Client: The target is a DsrE family protein from Alcanivoracaceae: MNLLIARSAPARDTAVRDLADMALTLAAFAQPVTVLFSGAGVLSLLQDQHGDSELVEQLRNLPDFDIRCVAEAQAMTDQLGSDAPLIPVTPLSVSEVQALMHQATQVWGW

The starting binder is: SLEDAKELISEVKQYPGKTFITKDPEVIEILRERFPDDYNSFIVEEEKDENGEVILYKVKKNN

Computed backbone of the complex, before any changes:
């Protein structure tokens, strides 16, 4: 499986948008894809993206393409609090992230 | 950025044998210039398109 790690806030740079585009491309070619929202990358899951409708649409397409979306549980607590994420994501513990890393054939996000 | 390079180093060391991918040549340049001991311990491969242009870098540390 391809593990794509979203580590940067969407306001900081284009990394999240580039990674979402890569995820959708790989899924369109029937490649198994998991996107992990890590650290500041969890800010992509905020409901309010300051009117960036293209980013919101890209992110909302991920579940529609059978891309598994997961996030670090602690980062979700720290960045989202009690707010629901923009898209459905499975919160993962540290040990679950480590298991995911071992399952991945390639890891992307730098 | 320097922070991206440091995070990549940390992850590559934590997961020996796992292939990590970046498209950013700056991350690789920082690794080579600022962290030469780590760089020399890693296997760094370039993937090129039909024109010989590098499209991504694969980084791993052997088990």
């Amino acid at each position: 499986m391809n593990l794509l790690i979203a580590r940067s806030a969407p306001a900081r740079d284009t990394a999240v948008r580039d990674l979402a585009d890569m995820a959708l491309t790989l899924a369109a070619f029937a490649q198994p894809v998991t996107v992990l929202f890590s650290g500041a990358g969890v800010l992509s899951l905020l409901q309010d993206q300051h009117g960036d409708s293209e980013l919101v649409e890209q992110l909302r397409n991920l579940p529609d393409f059978d891309i598994r979306c997961v996030a670090e549980a602690q980062a979700m607590t720290d960045q989202l609090g009690s707010d629901a994420p923009l898209i459905p994501v499975t919160p993962l513990s540290v040990s679950e992230v480590q298991a995911l890393m071992h399952q991945a054939t390639q890891v992307w996000g730098w | 950025s320097l922070e991206d390079a440091k995070e990549l180093i940390s992850e590559v060391k934590q997961y020996p044998g796992k292939t990590f991918i970046t498209k950013d040549p700056e991350v690789i340049e920082i690794l080579r210039e600022r962290f030469p001991d780590d760089y020399n311990s890693f296997i760094v491969e370039e993937e090129k398109d039909e024109n010989g242009e590098v499209i991504l870098y694969k980084v791993k540390k052997n088990n």

Consultant: All structures and outcomes here are computed predictions, not measurements.

Client: Binder loop residue Y15 has no reliable contacts, since the starting pose is uncertain. Would Y15N hurt predicted binding?

Consultant: Yes, it's predicted to hurt. This variant's pose is also uncertain, so contacts can't say why. The start remains the reference.

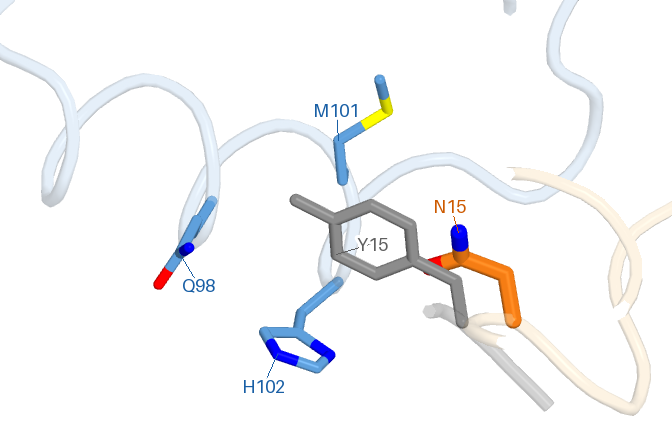
Y15N, with the old side chain gray, the new one orange, and target Q98, M101 and H102 blue. Only one of the repeated predictions is pictured each time, with dashes for its possible hydrogen bonds; only those that persist from model to model count as bonds in the text.

Client: Loop residue K23 likewise has no dependable contacts. Is K23E predicted to be the better binder?

Consultant: Yes, predicted better, and it becomes the reference. A credible pose emerges, with E23 grazing target M22, W108 and W110. Charge reversal may help, but such faint contacts don't explain the gain.

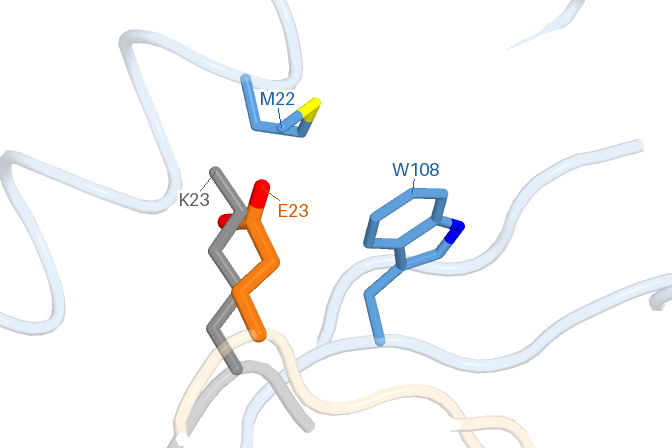
K23E with target M22 and W108.

Client: F20, in the binder's strand, rests against target M101, V107 and W110. Tell me whether F20Y affects binding.

Consultant: It seems to: predicted binding weakens sharply, and the pose becomes unreliable. The added hydroxyl probably fits poorly among these nonpolar groups.

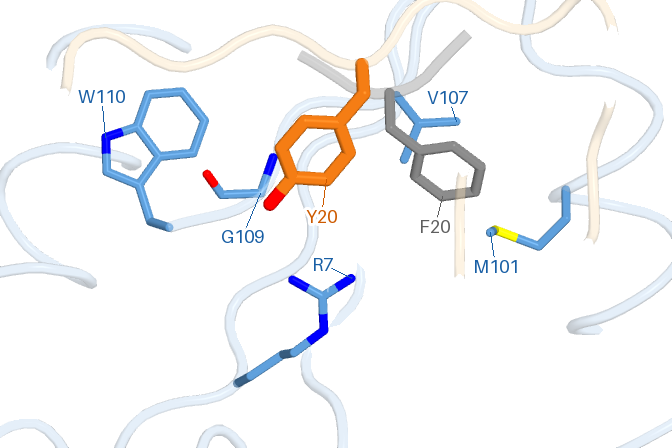
F20Y with target R7, M101, V107, G109 and W110.

Client: Loop residue T19 shares a backbone hydrogen bond with target V107. Could T19D give a tighter hold?

Consultant: No, the predicted hold stays similar, so we keep T19. The bond survives, presumably because it needs no particular side chain.

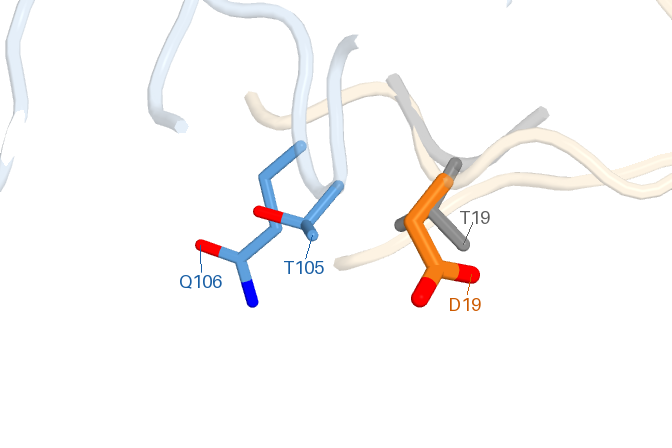
T19D with target T105 and Q106.

Client: E11, in the first helix, lies against target W110. With E11L, would the binder hold on more firmly?

Consultant: No, about as firmly as before in the model, so E11 stays. Leucine also meets only W110; removing the charge apparently isn't enough.

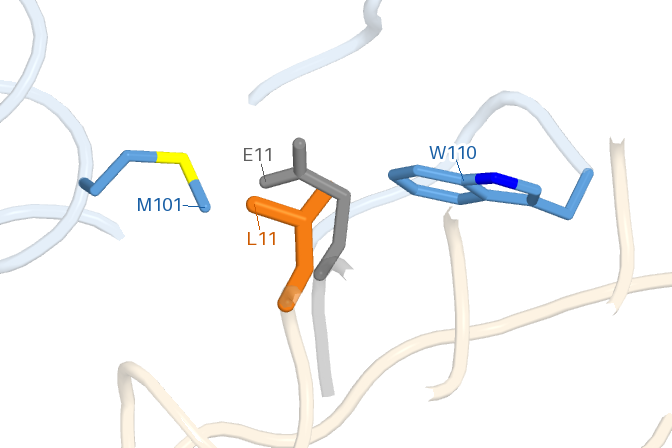
E11L with target M101 and W110.

Client: Strand residue I21 contacts target Q106 and W108 and pairs backbones with V107. Would I21M hurt?

Consultant: Yes, it's predicted to hurt badly, leaving no trustworthy pose. Branched isoleucine favors strands, and flexible methionine may support that pairing less well.

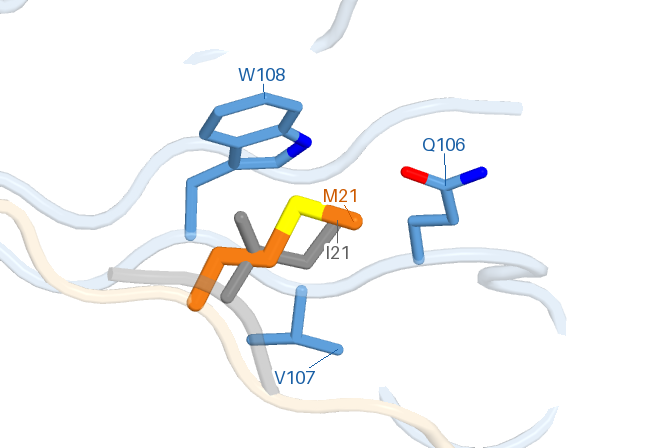
I21M with target Q106, V107 and W108.

Client: E23 just brushes target M22, W108 and W110. Is E23H predicted to be better?

Consultant: No, predicted far worse, with the pose in doubt. Since glutamate beats both lysine and histidine, negative charge may matter, though no charged partner is evident.

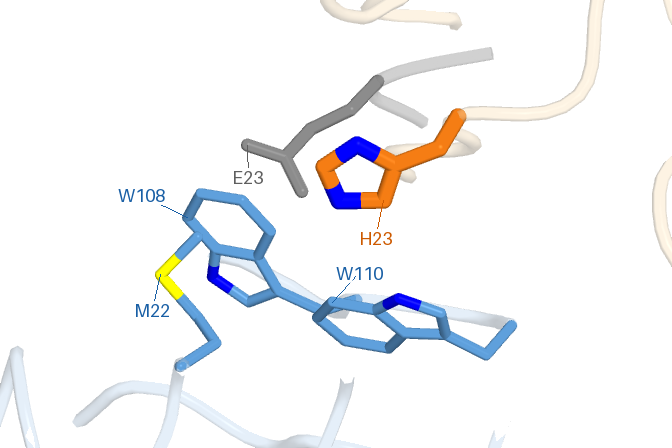
E23H with target M22, W108 and W110.

Client: Q14, in the first helix, makes only glancing contact with target Q98. Does Q14L affect binding?

Consultant: It seems to: predicted binding weakens greatly, and no dependable pose remains. So light a contact doesn't account for that loss.

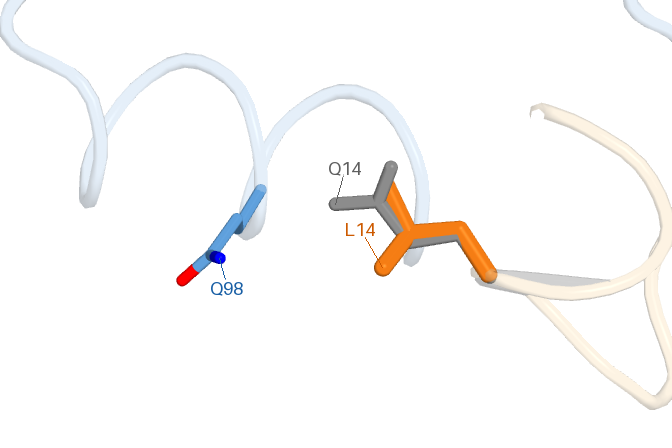
Q14L laid onto the reference pose, with target Q98.

Client: In the reference, Y15 leans on target M101. Could Y15D tighten the hold?

Consultant: No, a much looser hold is predicted, without a convincing pose. Aspartate is probably too short and polar to cover methionine as the ring does.

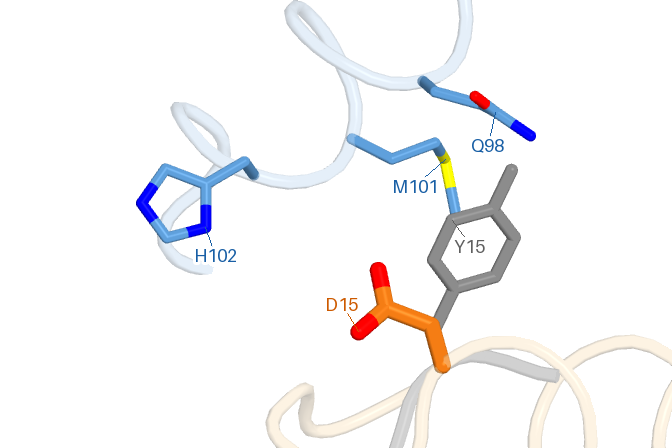
Y15D laid onto the reference pose, with target Q98, M101 and H102.

Client: Strand residue T22 touches target W110 and hydrogen-bonds to its backbone. With T22D, would the binder grip more firmly?

Consultant: No, far less firmly in the model, and its placement becomes uncertain. Aspartate suits strands poorly and likely puts an unwelcome charge beside the tryptophan.

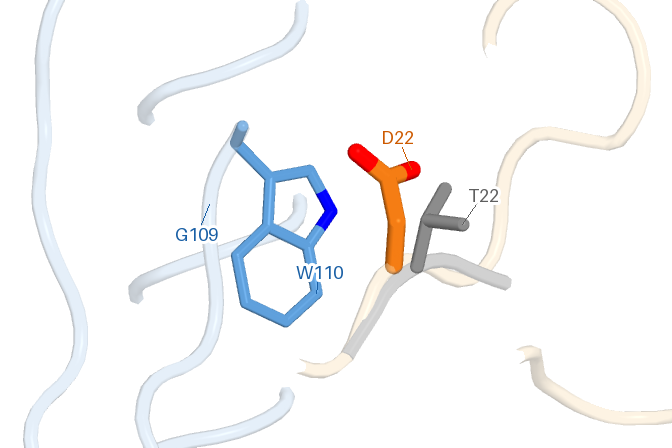
T22D with target G109 and W110.

Client: Would Y15N hurt now that K23E is present and Y15 sits against target M101?

Consultant: Yes, it's predicted to hurt severely, with no reliable pose. Asparagine is neutral, so the problem it shares with aspartate is probably the missing ring.

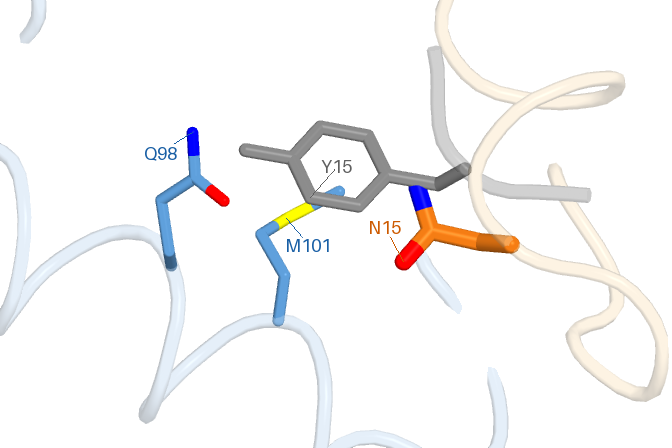
Y15N with target Q98 and M101.

Client: T19 contributes its backbone bond to target V107. Is T19I predicted to be better?

Consultant: No, predicted comparable, so the reference stands. The bond persists, I19 contacts target Q106, and binder K58 hydrogen-bonds to Q106 too. Extra contacts evidently needn't bring a benefit.

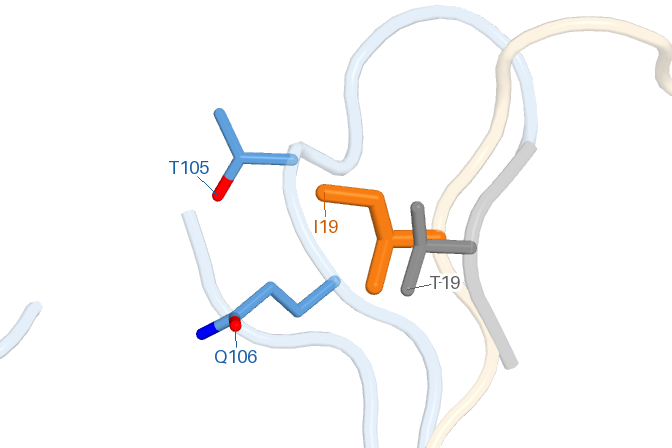
T19I with target T105 and Q106.

Client: Loop residue K18 hydrogen-bonds to the backbone of target M101, H102 and A104, and lies along H102 and V107. Tell me whether K18I affects binding.

Consultant: It seems to: predicted binding weakens, and the pose is no longer dependable. Lysine's amine probably caps the carbonyls at the end of the target's helix, which isoleucine cannot do.

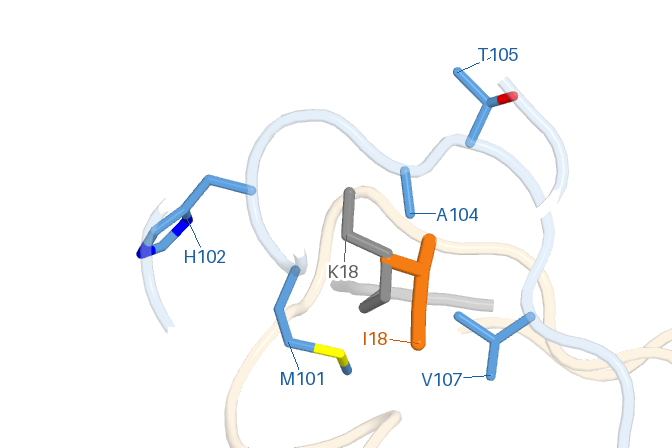
K18I with target M101, H102, A104, T105 and V107.

Client: T22 has both side-chain contact and a hydrogen bond with target W110. Could T22I give a tighter hold?

Consultant: Yes, a much tighter predicted hold, making this the reference. I22 loses that bond but stays against W110. Binder E23 now pairs backbones with W110 and presses on target W108, while binder D4 gains a backbone hydrogen bond to W110. Isoleucine keeps threonine's branching and is more hydrophobic, which likely seats the strand better.

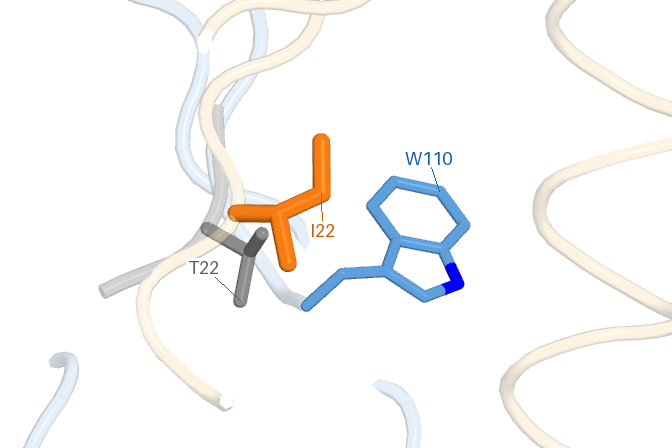
T22I with target W110.

Client: E11 still rests on target W110. With E11Y, would the binder hold on more firmly?

Consultant: Yes, much more firmly by prediction, and this becomes the reference. Y11 reaches target I5 and M101 as well as W110, although binder L56 loses contact with target W108. The large ring probably spans a hydrophobic patch that neither glutamate nor leucine covers, though leucine was tried before T22I.

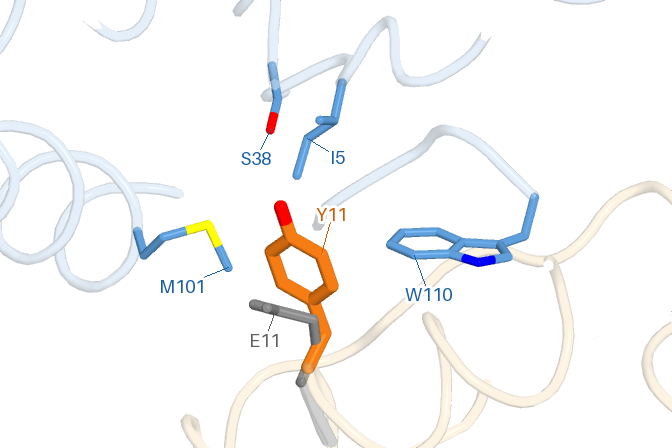
E11Y with target I5, S38, M101 and W110.

Client: F20 nestles against target M101, V107 and W110. Would F20I hurt?

Consultant: Yes, it's predicted to hurt, so F20 stays. I20 retains only W110. Binder K18 gains packing against target M101 and binder L56 returns to target W108, without compensating. Isoleucine probably underfills a site where tyrosine is too long or polar.

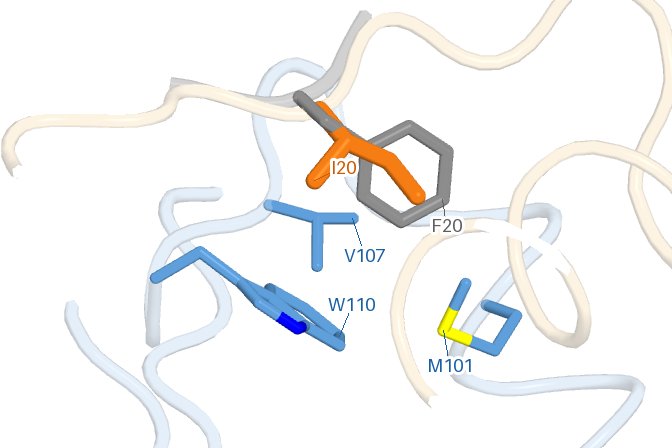
F20I with target M101, V107 and W110.

Client: Which design is best overall?

Consultant: The one carrying E11Y/T22I/K23E, predicted to bind far better than the start, with a confidently modelled interface: SLEDAKELISYVKQYPGKTFIIEDPEVIEILRERFPDDYNSFIVEEEKDENGEVILYKVKKNN

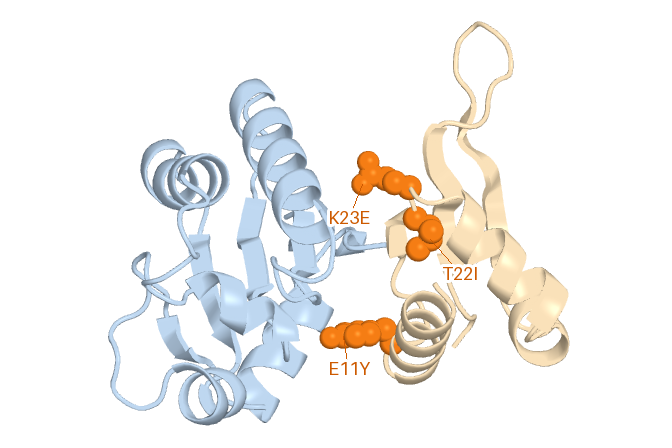
The final complex, with the target pale blue, the binder pale orange, and the E11Y/T22I/K23E side chains as orange spheres.

Client: What does this target want from a binder?

Consultant: The predictions favor a strand laid along the target's Q106 to W110 stretch, with binder T19 and I21 pairing backbones with V107, and E23 with W110. They favor isoleucine at binder positions 21 and 22 and glutamate at 23, while 19 tolerates varied side chains.

Beside that strand, they favor aromatic cover for the target's hydrophobic patch around I5, M101, V107 and W110, supplied by binder Y11, Y15 and F20. Binder K18 supplies hydrogen bonds at the end of the target's helix. In the final model, binder L8 also contacts target W110, and binder E3 forms a salt bridge with target R12, as D4 and E7 do with R7, though no variant tests those positions.

The predictions argue against short polar residues at binder position 15, aspartate at 22, tyrosine or isoleucine at 20, methionine at 21, lysine or histidine at 23, and replacing Q14 with leucine or K18 with isoleucine.